# Shaping a minibinder against a Desulfovibrionaceae phosphotransferase

The target is a phosphotransferase from Desulfovibrionaceae, or possibly one domain of it: MSDAVFNEQAFYSHLGGDTELGAEILKVYMVDAPARAKALAEALTSDDKDLAVKYSHALKGISATIRANSMALIAERIEQVSRKGDLESARTYMPEVETELEAVLEAVQNYLNK

The starting design is a 65-residue minibinder: SAEERRREIQRLDRQLVATLLELQRLGRPSPELSARIASLREQLVAAGADPEFVADVAEGLIPVQ

In silico complex, binder last:
């Protein structure tokens, strides 16, 4: 898996090697990231700018927290175009969210199974 | 030294994430935890952490309502 999908070493290092805290946050990600991605997709389908900004921002933040850098960048692109009211462009990024989410969840699950 | 600053950032990052998790688990507003989070954000930036990244982390673990 690419370090851009989930950078385990950076994640471990920024928590000072606290593997117990790290596992807790990753378990939060496993539940919250899919929920935020779903809410984002629903906001974009409903043409709801404020919710699109809210959920893309939230997806970016939780992804940055675990050093899922590629997902954080995708979410940032969606946030930026959504703030401009360009939800058409935001929708074109959702397939990347879905593909990347699957990759991140797999990488995180593999890390947790160690 | 650069090494000492990096270790300080790691210590503050751990405290920030732990405090955010505590707030998430509480499930209700806490002026005390919010003030602690705000203080940790300022300390991280002062130690040399990227302000945008710190903001993203601090806002990302707060429950979405």
């Amino acid at each position: 898996m690419s370090d851009a999908v989930f950078n385990e070493q950076a994640f471990y290092s920024h928590l000072g090697g606290d593997t117990e805290l790290g596992a807790e946050i990753l378990k939060v990600y496993m539940v919250d990231a899919p929920a935020r991605a779903k809410a984002l997709a629903e906001a974009l389908t409903s043409d709801d700018k404020d919710l699109a900004v809210k959920y893309s921002h939230a997806l970016k933040g939780i992804s940055a927290t675990i050093r899922a850098n590629s997902m954080a960048l995708i979410a940032e692109r969606i946030e930026q175009v959504s703030r401009k009211g360009d939800l058409e462009s935001a929708r074109t990024y959702m397939p990347e969210v879905e593909t990347e989410l699957e990759a991140v969840l797999e990488a995180v699950q593999n890390y947790l199974n160690k | 030294s650069a090494e000492e600053r990096r270790r300080e950032i790691q210590r503050l990052d751990r405290q920030l994430v732990a405090t955010l998790l505590e707030l998430q688990r509480l499930g209700r507003p806490s002026p005390e935890l919010s003030a602690r989070i705000a203080s940790l954000r300022e300390q991280l930036v002062a130690a040399g952490a990227d302000p945008e990244f710190v903001a993203d982390v601090a806002e990302g673990l707060i429950p979405v309502q």

The site is mostly helical. Target Leu15, Leu21, Ile25, Val28 and Ile62 offer nonpolar surface, with polar and charged residues such as His14, Asp18, Asp32, Arg36, His57 and Arg67 nearby. The binder meets it mainly through helices 1 and 3.

All structures and binding changes here are computed predictions, not measurements. Each trial mutates the best binder so far, called the reference, and only improvements are carried forward. Residues belong to the binder unless marked as the target's.

## Facing target Leu21 and Ile25

Trial 1 is Leu21Tyr, on helix 1, where the leucine rests against target Glu24 and Ile25. The mutation is expected to leave the complex about as stable as before. Tyrosine also reaches target Leu21 and Val28 and hydrogen bonds to target Glu24, but Arg25 loses its salt bridge to that glutamate. Gains and losses may cancel.

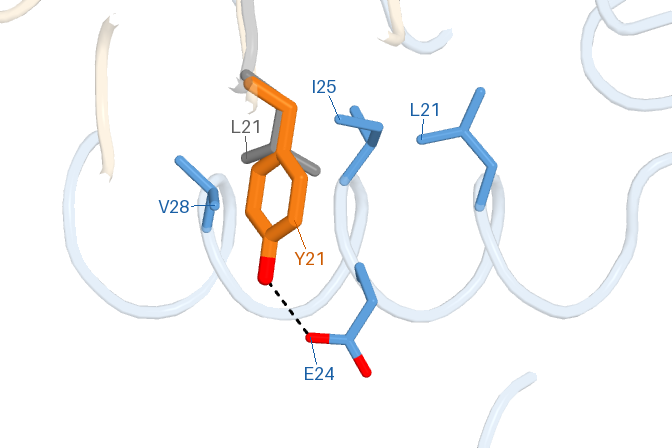
Leu21Tyr, with the old side chain gray, the new one orange, and target Leu21, Glu24, Ile25 and Val28 blue. Throughout, dashed lines are the polar contacts of just the one model drawn; the text counts only contacts that most of the models share.

Trial 2 is Gly60Trp, on helix 3, where the glycine backbone hydrogen bonds to target Arg36. Swapped into the reference, it impairs predicted binding. The binder cannot be placed with confidence, so its contacts are unknown. Plausibly the helix lies too close to the target to admit an indole ring.

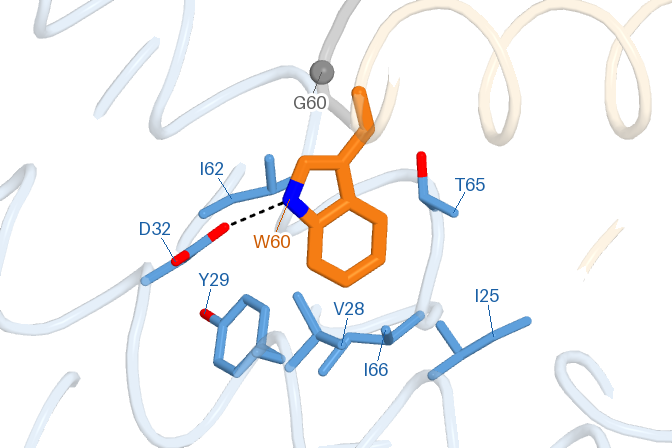
Gly60Trp among target Ile25, Val28, Tyr29, Asp32, Ile62, Thr65 and Ile66.

Trial 3, Ala18Leu, enlarges a helix 1 residue that touches target Leu21. Introducing it leaves modelled binding much the same. Leucine meets the same partner while neighboring contacts drop away, so the extra bulk seems to buy little.

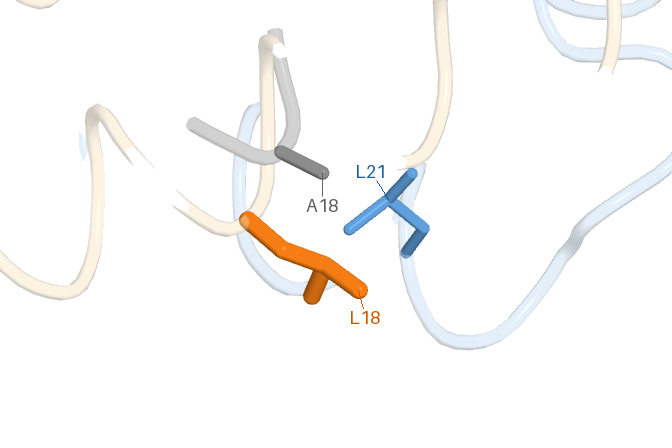
Ala18Leu beside target Leu21.

## The charged rim, helix 3 and the following loop

Trial 4 is Gln24Arg/Glu59Asp. Gln24, on helix 1, grazes target Val28 and Asp32, while Glu59, on helix 3, lies against target His57 and hydrogen bonds to it. The pair is expected to strengthen the complex and joins the reference. Asp59 keeps the histidine contacts. Arg24 leans on target Val28 and forms a salt bridge with target Asp32, though near the like charge of target Arg36. The bridge may help, but this trial cannot separate the mutations.

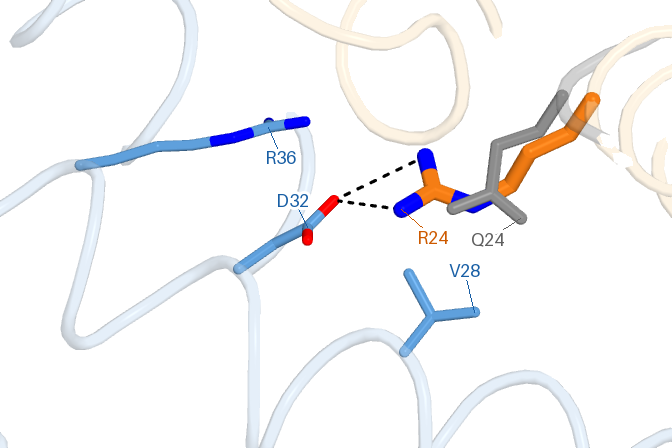
Gln24Arg with target Val28, Asp32 and Arg36.

Trial 5 is Arg25Gln/Leu61Arg. Arg25, on helix 1, pairs with target Glu24, and Leu61, on helix 3, sits against target Ile62 and Thr65. Together the mutations severely impair predicted binding, and no reliable pose emerges. Burying a charge against largely nonpolar surface is a likely cost, although removing the salt bridge could also contribute.

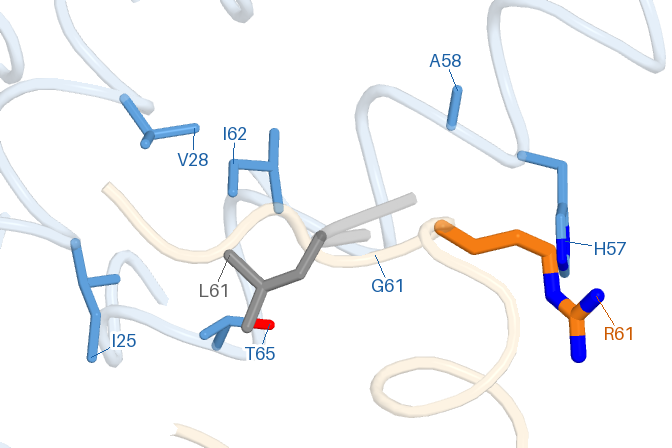
Leu61Arg laid onto the earlier design's pose, near target Ile25, Val28, Ile62 and Thr65.

Trial 6, Asp56Asn, neutralizes a helix 3 residue that forms a salt bridge with target Lys60. Introducing it is predicted to raise binding, and it is kept. Asn56 settles against target Gly61 and Ala64. An amide is cheaper to strip of water than a carboxylate, which may suit this spot in the current pose.

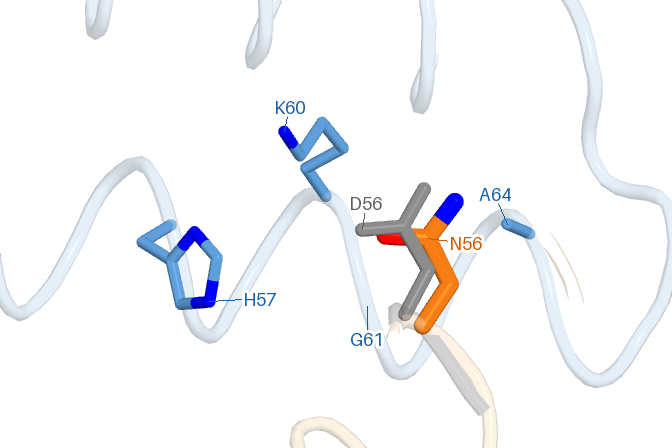
Asp56Asn with target His57, Lys60, Gly61 and Ala64.

Trial 7 is Ile62Gly, in the loop after helix 3, where isoleucine only brushes target Arg36. The mutation is expected to strengthen the complex and enters the reference. Glycine has just as little contact, but Leu61 now meets target Thr65 and Val64 meets target Ala58. A more flexible backbone may let these neighbors seat better.

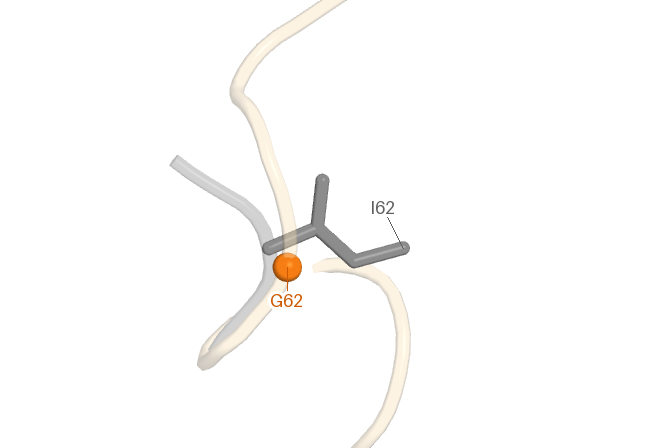
Ile62Gly, with no target residue close enough to draw.

Trial 8, Asn56Asp/Asp59Glu, restores two starting residues. Asn56 touches target Gly61 and Ala64, and Asp59 engages target His57. Swapped into the reference, the pair impairs computed binding. Asp56 regains the bridge to target Lys60 and bonds through its backbone to target Thr65, while Glu59 holds the histidine. Elsewhere, Arg14 loses a hydrogen bond to the backbone of target Leu15. These contacts do not clearly explain the decline.

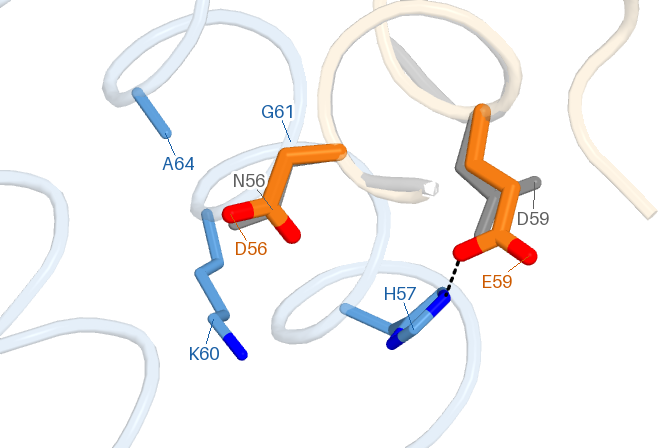
Asn56Asp/Asp59Glu with target His57, Lys60, Gly61 and Ala64.

## Around target His14 and Leu15

Trial 9 is Asp13Phe/Asn56Asp. Asp13, on helix 1, lies against target His14, and Asn56 against target Gly61 and Ala64. Introducing both is predicted to raise binding, and the variant becomes the reference. The pose shifts: Phe13 rests on target Leu15, Arg6 reaches target Gly16, and Gln10 hydrogen bonds to that glycine's backbone. Asp56 now pairs with target Arg67, a different partner from before. Either the nonpolar contact or the new salt bridge could contribute.

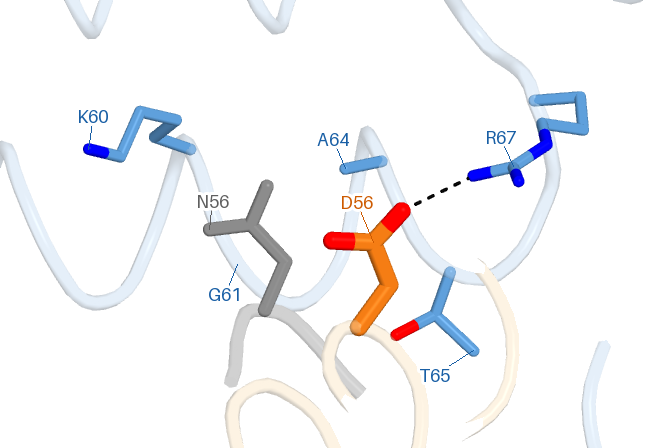
Asn56Asp with target Lys60, Gly61, Ala64, Thr65 and Arg67.

Trial 10 is Gln10Asn/Phe53His. Gln10, on helix 1, contacts the target loop at Gly16 and Asp18, while Phe53, on helix 3, nestles among target Phe11, His14, Leu15 and Arg67. The pair is expected to weaken the complex. In a shifted pose, Asn10 moves to target Ser13 and His14, and His53 retains only target Arg67. Shorter reach at position 10 and greater polarity at 53 are both plausible causes.

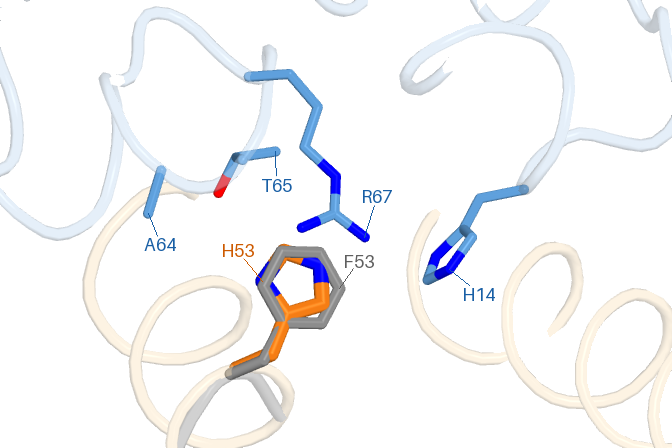
Phe53His near target His14, Ala64, Thr65 and Arg67, with the old binder laid onto the new pose.

Trial 11, Phe13Glu, replaces the ring resting on target Leu15 with an acid. Swapped into the reference, it sharply impairs predicted binding. Glu13 hydrogen bonds to target His14, but the pose moves, and Arg6 and Gln10 lose contacts with the target loop. This single mutation suggests that a nonpolar residue at 13 helps hold helix 1 in place.

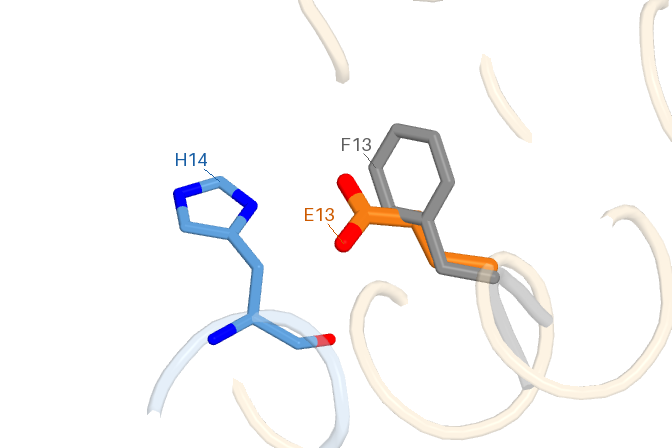
Phe13Glu beside target His14, with the old binder laid onto the new pose.

## Across both binding helices

Trial 12 is Asp56Gln/Gly60Asn. Asp56 contacts target Ala64 and Thr65 and bridges to target Arg67, while the Gly60 backbone bonds to target Arg36. Introducing the pair lowers modelled binding. Gln56 hydrogen bonds to target Arg67, and Asn60 to target Gly61 and Thr65, yet Asp59 lets go of target His57. Crowding at position 60 would fit the tryptophan result, though the lost charge at 56 may matter too.

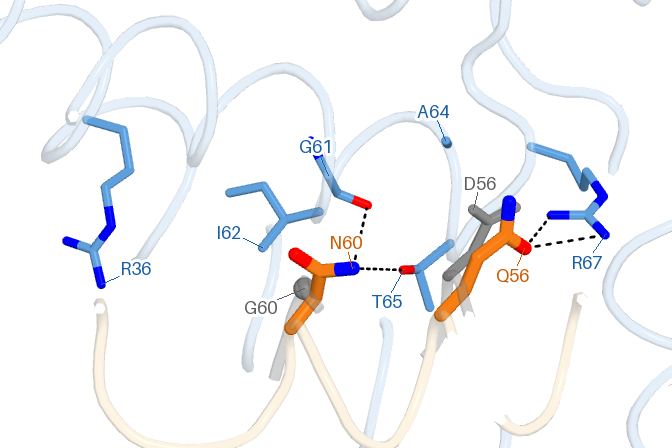
Asp56Gln/Gly60Asn with target Arg36, Gly61, Ile62, Ala64, Thr65 and Arg67.

Trial 13 is Arg24Leu/Phe53Val. Arg24 pairs with target Asp32, and Phe53 sits among target Phe11, His14, Leu15 and Arg67. The mutations are expected to weaken the complex greatly. Leu24 touches target Val28, but Val53 finds no stable partner, and the shifted binder loses its hold on target Gly16. Valine is probably too short to replace the ring, though its effect is not isolated.

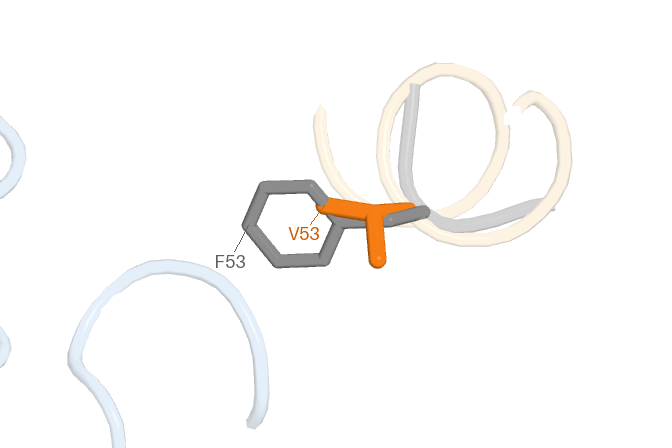
Phe53Val, with the old binder laid onto the new pose and no target residue close enough to draw.

Trial 14, Phe13Met, exchanges the ring on target Leu15 for a flexible thioether side chain. Swapped in, it does not appreciably alter predicted binding, so Phe13 stays. Methionine contacts target Leu15 and Leu21. Set beside the glutamate result, this suggests that nonpolar character matters more here than aromaticity.

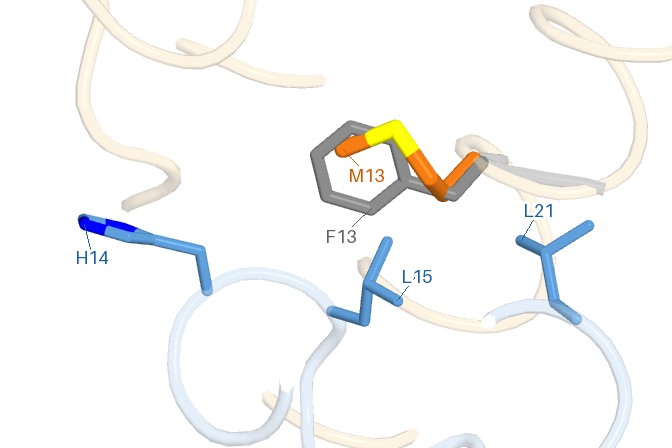
Phe13Met with target His14, Leu15 and Leu21.

Trial 15, Arg24Gln, removes the charge that pairs with target Asp32 and sits near target Arg36. Introducing it is predicted to leave binding intact. Glutamine only skims those residues. Attraction and repulsion may have roughly balanced, making the salt bridge worth less than it looks.

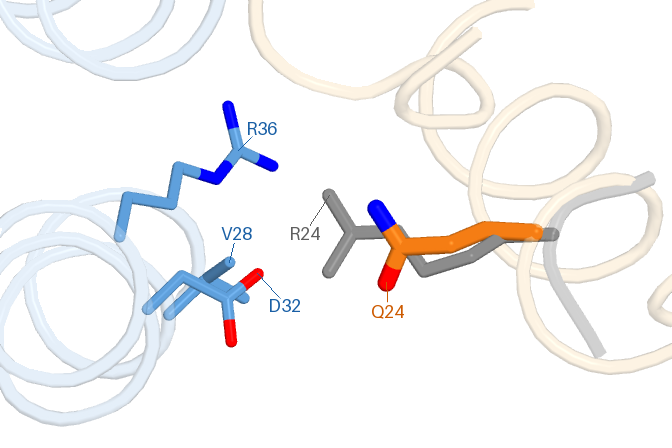
Arg24Gln with target Val28, Asp32 and Arg36.

Trial 16 is Gln10Tyr. The glutamine hydrogen bonds to the backbone of target Gly16 and touches target Asp18. The mutation is expected to weaken the complex severely. Tyrosine keeps only the aspartate contact, while Arg14 leaves target Leu21 and Phe53 leaves target Arg67. The bulky ring apparently cannot reproduce the amide's fit against the loop.

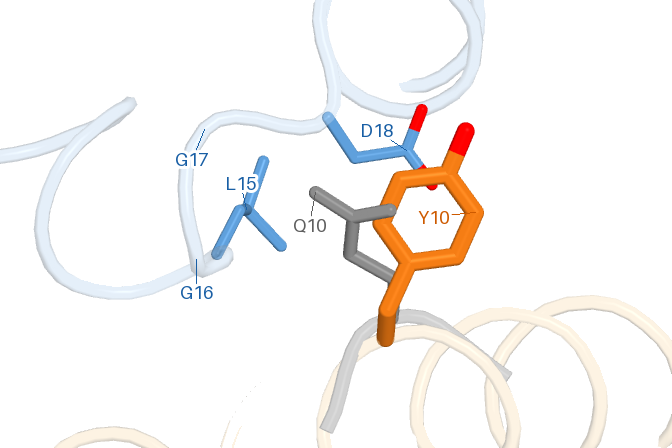
Gln10Tyr with target Leu15, Gly16, Gly17 and Asp18.

Trial 17, Asp59Glu, lengthens the acid that touches and hydrogen bonds to target His57. Swapped into the reference, it leaves computed binding about the same, and Asp59 stays. Glutamate loses the close packing but keeps the hydrogen bond, so either length seems to serve. Neither mutation from trial 4 appears individually necessary in this background.

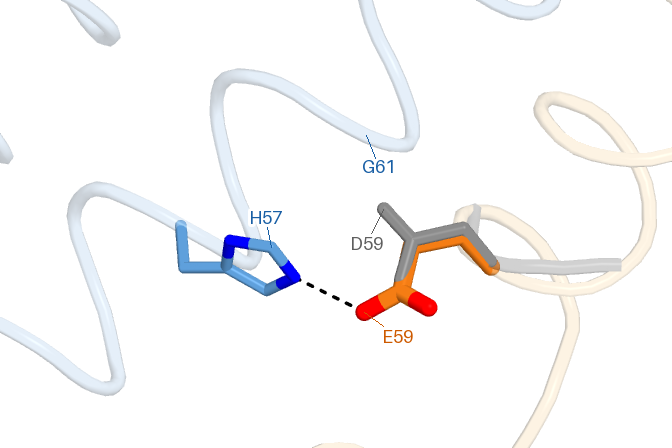
Asp59Glu with target His57 and Gly61.

## The whole interface

The best design overall comes from trial 9 and is predicted to bind far better than the start, with a confidently modelled interface. It carries Asp13Phe/Gln24Arg/Glu59Asp/Ile62Gly, with position 56 back at aspartate.

Its sequence is: SAEERRREIQRLFRQLVATLLELRRLGRPSPELSARIASLREQLVAAGADPEFVADVADGLGPVQ

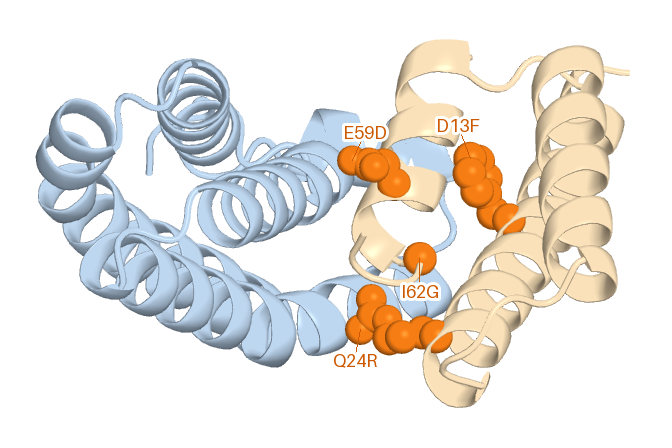
The final complex, with the target pale blue, the binder pale orange, and side chains that differ from the start as orange spheres.

The predictions favor a binder anchored around target Leu15 and the loop that follows it. That means phenylalanine or methionine at binder position 13, glutamine at 10 to bond with the backbone of target Gly16, and probably phenylalanine at 53, though that residue is varied only in paired mutations. Arg14, paired with target Asp18 and Glu20, and Val17, against target Leu21 and Ile25, support this face but are untested.

On and after helix 3, they favor glycine at 60 and 62, and probably leucine at 61. Either acid serves at 59 opposite target His57. The preference at 56 may depend on the pose, with aspartate meeting target Arg67 in the best design. Positions 18, 21 and 24 tolerate the single mutations tried.

The predictions argue against an acid at 13, tyrosine at 10 and bulk at 60 and, less certainly, against a charge at 61 or a smaller or more polar residue at 53.